# Shaping a minibinder against a fungal aldolase

The target is 4-hydroxy-4-methyl-2-oxoglutarate aldolase from Dikarya, a group of fungi. The binding site spans two of its helices and its N-terminal loop, mixing hydrophobic and charged side chains. The binder is a three-helix protein of 64 residues. All structures and outcomes here are computational predictions, untested by experiment.

Target sequence: MPPIPSTAKQLTSKEVVLFLSRFTPCDVSDSLNKAGIANGGFIPNLVNQSPVPNETSSACGKAYTVLYAPKSDPRPAVKQAYIDEVPEDAIVMIGLPLELQTVNAPYVKVNNALYGGLMSTRAQYRKANGSVILGRIRDLDEHNDLKYPVWSYGVGTSAPGPLVKVVGVNVPLQVKVASIEDASNDGEEILTINPGDYIIADKNGVVKLEDNDKLAEVLEYIPKRVEADTRVSEDIKRGKPAAEAQKHWRSKI

Starting binder: METMEELYDEFLRELRSMDGSSGARSSLALDYLILMREAARKTGDEEEYERLITQMIKELRKYD

Backbone model:
């Protein structure tokens, strides 16, 4: 193998998505933890609502973010329909402002769905790779019939329009997540999802990976850790104590 | 600098000769993806690059 030039180590988004698609969110989280990223980039409490075996059980792409807010919010409604601007290879990410979130179930104060089957129909037509809704969705059979992967906190029957409006597209989304650092009942941290973050999702949940100066380091470690843990598994099956096997193979990376 | 096609052929030779797991094969693929991207920048041939990386993923799937 020829030497890898240091100036060529930045890949385009398409190459990164293609590479990441070979791994699980757990694999990505392990690398992010090694790099010191809080909680391994995990975005908690999201469930795949359109699980068609071998077709919609996973998704990977770049975040295309959409922010809903109450109709009373002073920001004007976005005039262009967000769904008509979704880029190819995107993961549509929809969220609410922090004041409409809670760290405990049901995680959001809005009971209406933020997203439905017509939005998945359009997103799929535009070649988005999936959608993640930090709130409720509707039309579960339509997502499944489309074979389009969708994650959400839960479900609801009523459309968003009576309560909320889109106030931002390609803006940061802030998410309340539970925090071990505060032993109080209401311990929380704020996780930020930026437009263009890589999103990897499967039945384990959803992980974000920022497109920053650590990206190359994170990508390089993923397959090495997967290889090491394959060897760990083989040793355990032969009767080796788990701690010994893990220490042995993981120290060689 | 090797051409994209030469790099891809070298990737295939290394892939077929290695005794490794999915992790080792994916590590190899990442290295050649970086090298092939550099070659593509020099030639500007994005269509050929897209074709070859798609083919790389298909070859990796044969080992899954």
């Amino acid at each position: 193998m020829p030497p890898i030039p240091s100036t060529a180590k930045q890949l385009t988004s398409k190459e990164v998505v293609l590479f990441l698609s070979r791994f699980t969110p757990c694999d990505v989280s392990d690398s992010l933890n090694k790099a010191g990223i809080a909680n391994g980039g995990f975005i908690p409490n999201l469930v795949n609502q359109s699980p068609v075996p071998n077709e919609t059980s996973s998704a990977c792409g770049k975040a295309y973010t959409v922010l809903y807010a109450p109709k009373s919010d002073p920001r004007p409604a976005v005039k262009q329909a967000y769904i008509d601007e979704v880029p190819e290879d995107a993961i549509v990410m929809i969220g609410l402002p922090l004041e409409l979130q809670t760290v405990n179930a049901p995680y959001v104060k809005v009971n209406n769905a933020l997203y439905g089957g017509l939005m998945s129909t359009r997103a799929q037509y535009r070649k988005a790779n999936g959608s993640v809704i930090l709130g409720r969705i509707r039309d579960l059979d339509e997502h499944n019939d489309l074979k389009y992967p969708v994650w959400s906190y839960g479900v609801g029957t009523s459309a968003p329009g009576p309560l909320v409006k889109v106030v931002g597209v390609n803006v940061p989304l802030q998410v309340k997540v539970a925090s071990i650092e505060d032993a109080s009942n209401d311990g929380e941290e704020i996780l930020t999802i930026n437009p263009g973050d890589y999103i990897i999702a499967d039945k384990n949940g959803v992980v974000k990976l920022e497109d920053n100066d650590k990206l190359a380091e994170v990508l390089e470690y993923i397959p090495k850790r997967v290889e090491a843990d394959t060897r760990v598994s083989e040793d355990i099956k032969r009767g080796k104590p788990a701690a010994e096997a893990q220490k042995h193979w993981r120290s060689k990376i | 600098m090797e051409t994209m096609e030469e790099l891809y052929d070298e990737f295939l030779r290394e892939l077929r000769s290695m005794d490794g797991s999915s992790g080792a094969r994916s590590s190899l693929a990442l290295d050649y993806l970086i090298l092939m991207r550099e070659a593509a920048r020099k030639t500007g041939d994005e269509e050929e690059y897209e074709r070859l990386i798609t083919q790389m993923i298909k070859e990796l799937r044969k080992y899954d």

Each variant is compared with the parent sequence, the best design up to that point.

## Along the binder's middle helix

The first variant combines R37T, E38L, E50F and I57K. Binder Arg37 and Glu50 form salt bridges with target Glu15 and Lys14, respectively, while Glu38 and Ile57 make little contact. The mutations are predicted to leave a weaker binder, with no reliable placement on the target. Removing both charge pairs may be responsible.

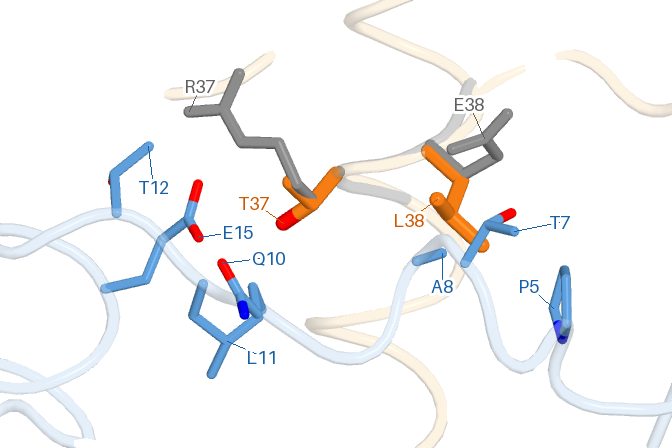
R37T and E38L, laid onto the parent's pose near target Gln10, Leu11 and Glu15, with old side chains gray, new ones orange and target residues blue. In every panel, a dashed line is a polar contact in that particular model; a bond that most other predictions lack is treated as absent in the text.

Next come E14L, A24K, S26W and L35W. Binder Glu14 grazes target Met1, the Ala24 backbone hydrogen-bonds to target Glu227, Ser26 contacts target Arg22 and Phe23, and Leu35 rests on the target's N-terminal loop. In the model, this variant performs worse than the parent and has no clear binding mode. Two tryptophans may be too bulky here.

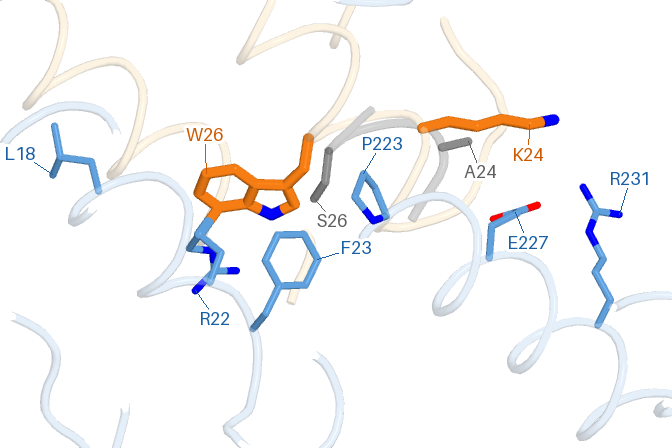
S26W and A24K with target Arg22, Phe23 and Glu227.

L33H and L35V change binder leucines that lie against target Leu11 and Glu15, and against Pro2, Ile4 and Pro5, respectively. Upon these mutations, the complex is expected to form less readily, and its geometry becomes uncertain. Histidine is more polar and valine shorter, so both probably give up hydrophobic contact.

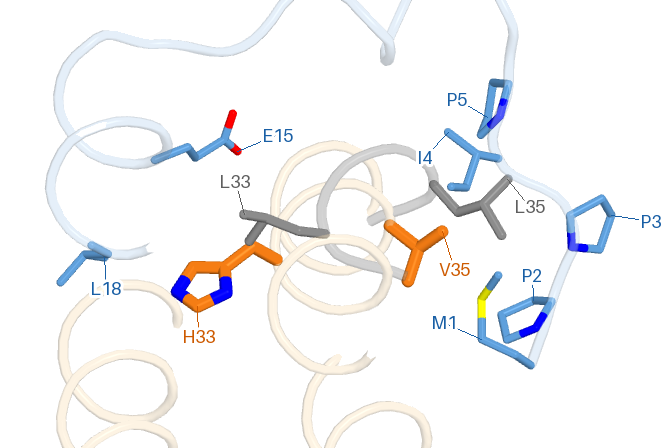
L35V and L33H with target Pro2, Ile4, Pro5 and Glu15.

Another variant carries E14I, G23W, L30V and R37Y. Binder Glu14 and Gly23 only brush the target, Leu30 sits against target Phe19, Leu219 and Glu220, and Arg37 pairs with target Glu15. When these are introduced, the modelled complex is weaker and lacks a dependable pose. Crowding at position 23, reduced packing or the missing charge could each contribute.

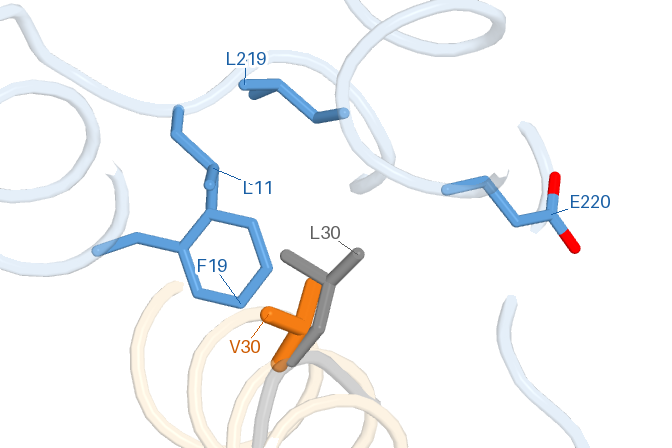
L30V, laid onto the parent's pose beside target Phe19, Leu219 and Glu220.

## Around the first turn of the middle helix

S22K replaces a binder serine in slight contact with target Arg22 and Glu227. Incorporating it is predicted to boost affinity greatly. The lysine lies along target Arg22 and hydrogen-bonds to its backbone. Binder Ser21 leaves target Thr230, while the Gly23 backbone gains a hydrogen bond to target Glu227. The longer side chain seems to anchor this end of the helix, despite the nearby positive charge. This variant becomes the parent.

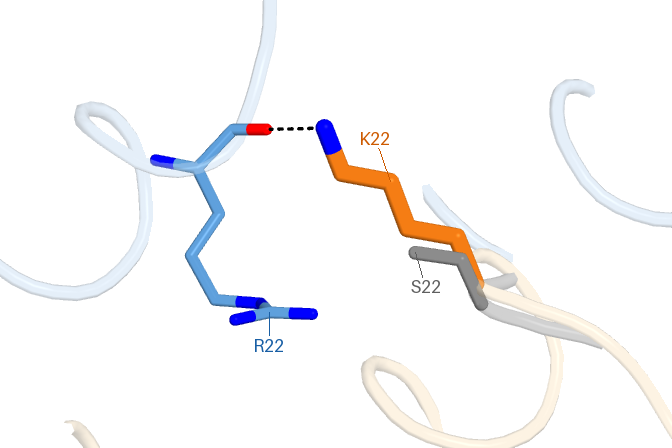
S22K beside target Arg22.

G23E and D64Y alter that binder glycine and the aspartate that forms a salt bridge with target Arg22. The variant's affinity is estimated to be far lower than the parent's, and no trustworthy pose emerges. A glutamate beside target Glu227 probably brings crowding and repulsion, while tyrosine cannot keep the salt bridge.

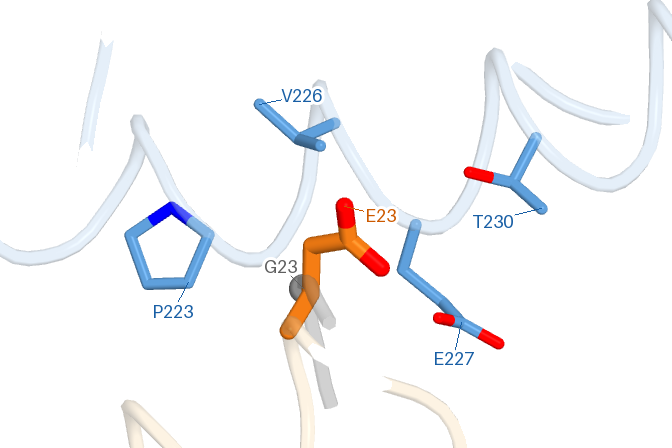
G23E with target Pro223, Val226 and Glu227.

A24P, L30Q, Y49W and R61N follow. Binder Ala24 bonds to target Glu227, Leu30 contacts target Phe19 and Leu219, Tyr49 hydrogen-bonds to target Glu15, and Arg61 skims target Arg22. The set leaves a much weaker predicted binder, without a settled position. Proline has no backbone NH to donate, and glutamine is polar for a hydrophobic patch, so either could explain it.

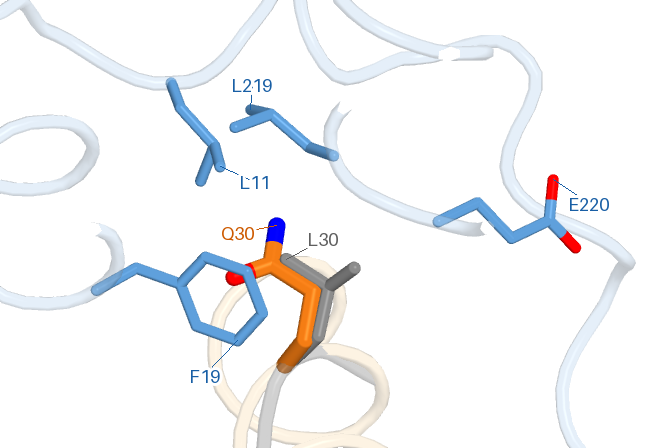
L30Q, laid onto the parent's pose near target Phe19 and Leu219.

G23K, A24R, L30Y and I53R change the binder's two backbone contacts with target Glu227, the leucine on target Phe19, and an isoleucine on target Leu18. This variant is computed to perform far worse than the parent, with no convincing docking. Positive charge might seem to suit Glu227, but all four replacements are larger and may not fit.

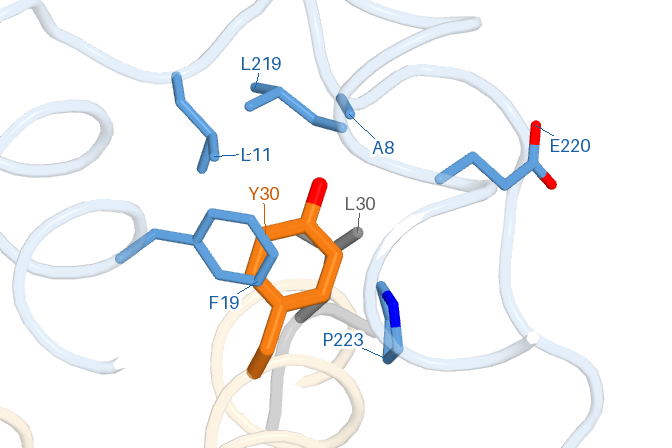
L30Y with target Leu11, Phe19 and Leu219.

## The third helix and the center of the site

T54K changes a binder threonine with no lasting target contact. Upon mutation, the complex is predicted to form about as readily. The lysine also makes no consistent contact, which probably explains the indifference, and the parent is retained.

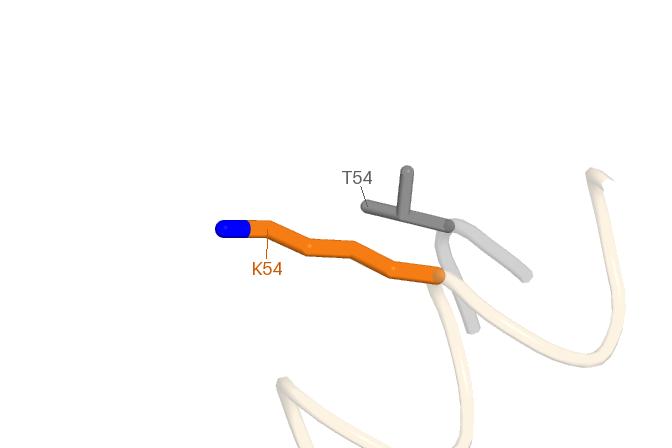
T54K, with no target residue close enough to draw.

L30A and I53V shorten the binder side chains on target Phe19 and Leu219, and on target Leu18, respectively. When both are introduced, the computed complex is much weaker and its arrangement unresolved. The smaller residues likely leave gaps over these hydrophobic surfaces.

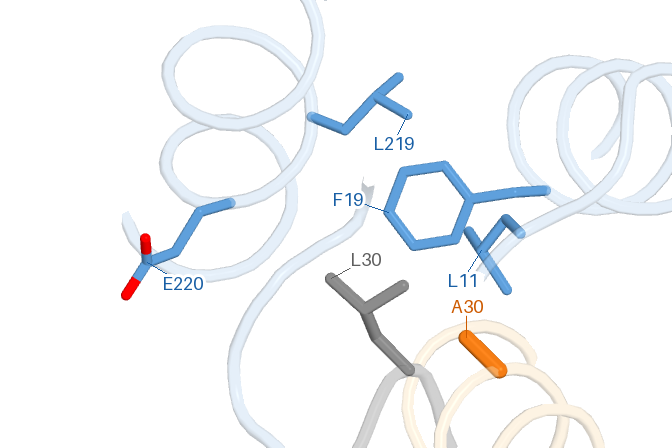
L30A with target Phe19, Leu219 and Glu220.

S26D and E50M come next. Binder Ser26 hydrogen-bonds to target Arg22 and touches Phe23, while Glu50 now only grazes target Lys14. Incorporating the pair is expected to boost affinity. Asp26 forms a salt bridge with target Arg22 and keeps the Phe23 contact, Met50 lies against target Lys14, and binder Glu14 engages target Met1. Aspartate may offset the positive charge where binder Lys22 approaches target Arg22, though the two mutations' contributions cannot be separated. Both pass into the new parent.

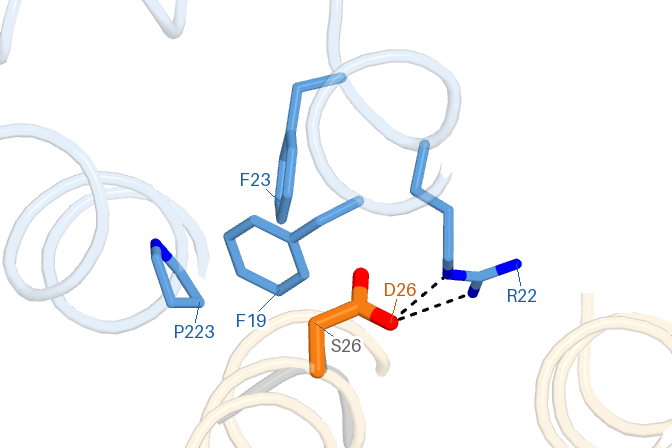
S26D with target Arg22 and Phe23.

L30M alone replaces the binder leucine on target Phe19, Leu219 and Glu220. Its affinity is estimated to be far below the parent's. Methionine touches the same residues, yet the backbone hydrogen bonds from binder Ser21 and Gly23 to target Glu227 vanish, as does the one from binder Glu14 to target Met1. Leucine's branched shape may seat the helix so that these distant bonds can form.

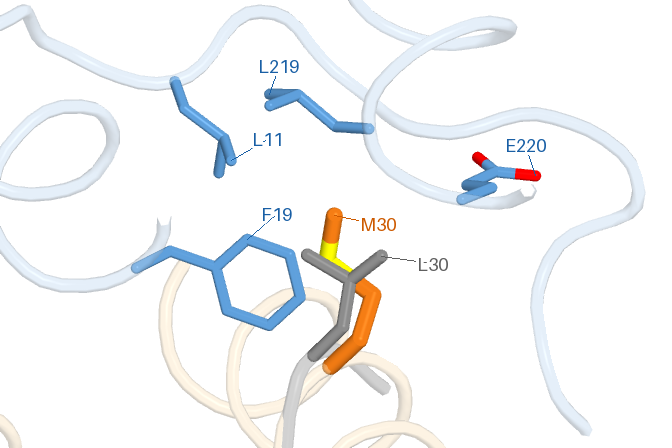
L30M with target Phe19, Leu219 and Glu220.

## The edges of the interface

A24E and D26I alter the binder alanine bonded to target Glu227 and the aspartate paired with target Arg22. They are predicted to leave a far weaker binder that finds no definite pose. Plausibly, glutamate repels Glu227 while isoleucine deprives Arg22 of a countercharge.

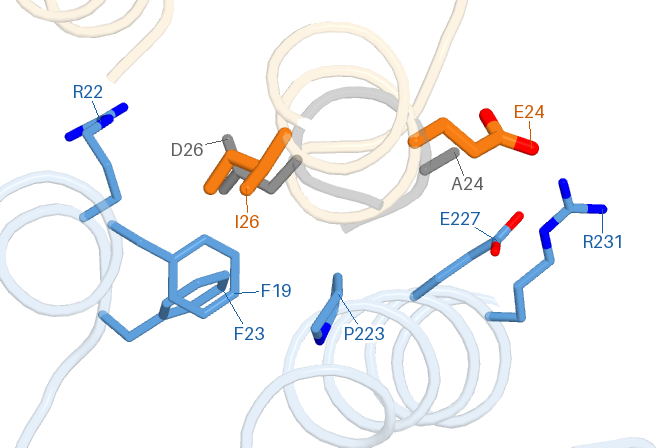
D26I and A24E with target Arg22, Phe23 and Glu227.

D31P and D64L remove two binder aspartates, one against target Met1 and Ile4, the other paired with target Arg22. The modelled variant performs much worse than the parent. Pro31 keeps only Ile4, Leu64 makes no stable contact, and binder Leu60 leaves target Arg22. Binder Arg41 reaches target Gln10, but Ser21 and Gly23 lose their backbone bonds to target Glu227. Proline may distort the helix, compounding the lost salt bridge.

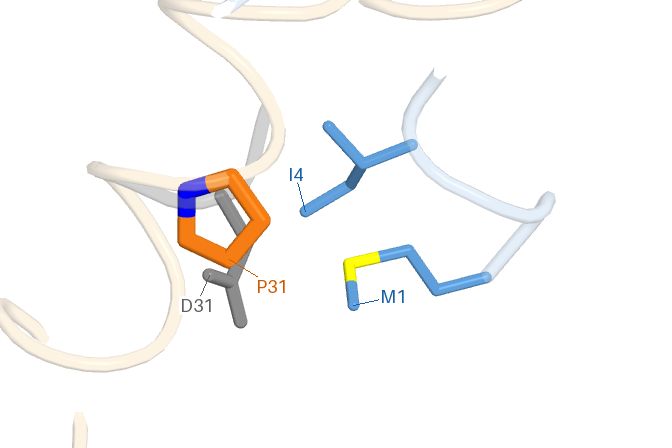
D31P with target Met1 and Ile4.

S21G, E48K, Y49F and I53M arrive together. Binder Ser21 bonds to target Glu227 through both backbone and side chain, Glu48 has no persistent contact, Tyr49 hydrogen-bonds to target Glu15, and Ile53 touches target Leu18. Upon these mutations, the complex is predicted to form more readily. Gly21 keeps the backbone bond, Lys48 stays clear of the target, Phe49 rests on Glu15 without a hydrogen bond, and Met53 spans Glu15 and Leu18. Methionine's reach may help, but binder Leu33 and Ile34 lose hydrophobic contacts, so the contacts do not fully explain the gain. All four are carried forward.

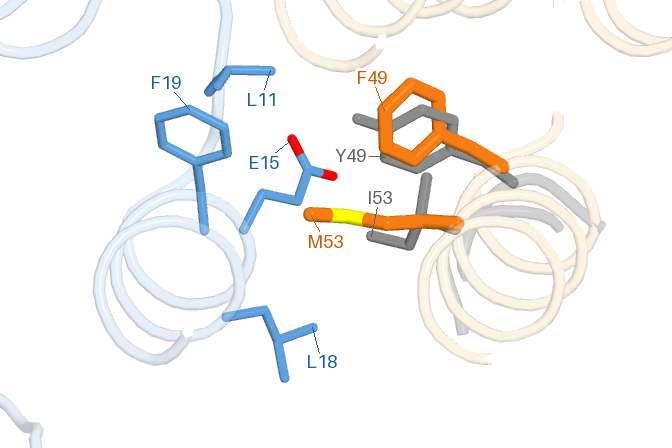
I53M and Y49F with target Glu15 and Leu18.

D31K and F49Y change the binder aspartate on target Met1 and Ile4 and the phenylalanine on target Glu15. When they are introduced, the predicted complex is weaker. Tyr49 regains its hydrogen bond, and binder Ile34 and Arg41 gain contacts with target Leu11 and Gln10. However, Lys31 disengages, binder Tyr32 loses target Met1 and Pro2, and Leu35 also loses Pro2. A looser hold on the N-terminal loop probably outweighs the gains.

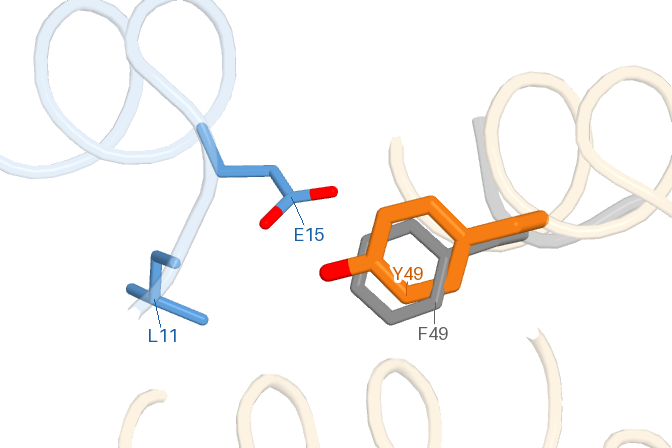
F49Y with target Leu11 and Glu15.

E38Q neutralizes a binder glutamate with no regular target contact. Incorporating it is expected to leave affinity essentially unchanged. Glutamine likewise stays unengaged, and although binder Tyr32 loses target Pro2, the charge here seems to matter little. The parent is kept.

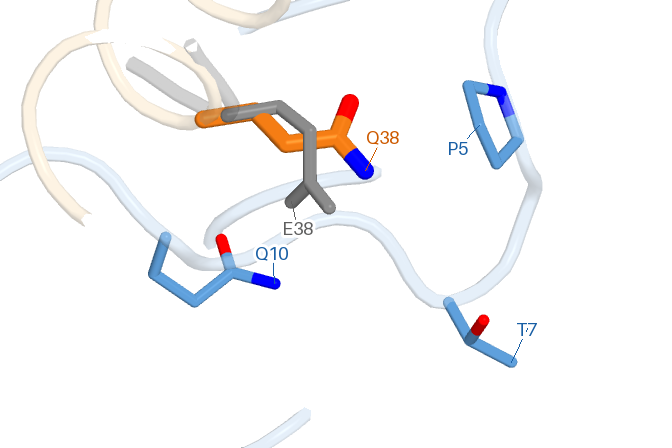
E38Q near target Pro5, Thr7 and Gln10.

## The interface as a whole

The best design carries S21G, S22K, S26D, E48K, Y49F, E50M and I53M. It has a confidently modelled interface and is predicted to bind far better than the starting binder.

Final binder: METMEELYDEFLRELRSMDGGKGARDSLALDYLILMREAARKTGDEEKFMRLMTQMIKELRKYD

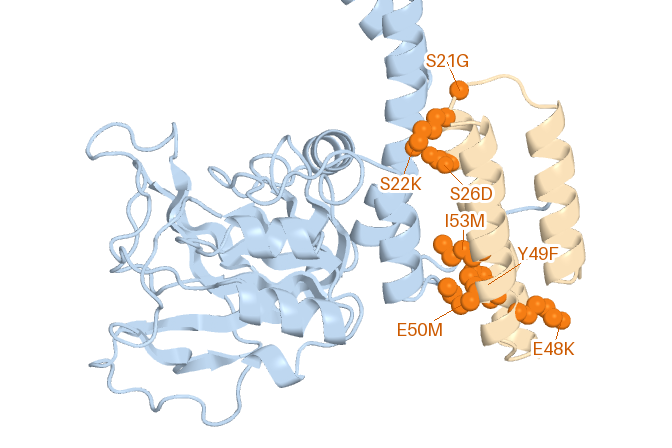
The final complex, with the target pale blue, the binder pale orange and side chains that differ from the start as orange spheres.

The predictions favor leucine at binder position 30, against target Phe19 and Leu219, where even methionine fares much worse. They favor backbone hydrogen bonds from positions 21, 23 and 24 to target Glu227, with small side chains there. Around target Arg22, they favor lysine at 22, the only gain traced to a single mutation, along with aspartates at 26 and 64.

On evidence from combined mutations, they also favor Phe49, Met50 and Met53 over target Lys14, Glu15 and Leu18, Arg37 paired with target Glu15, and Asp31, Tyr32 and Leu35 against the N-terminal loop. Binder positions 38 and 54 tolerate the polar swaps tried. The changes to avoid appear to be bulky or acidic side chains at 23 and 24, proline in the middle helix, any reshaping of Leu30, and removal of the negative charges beside target Arg22.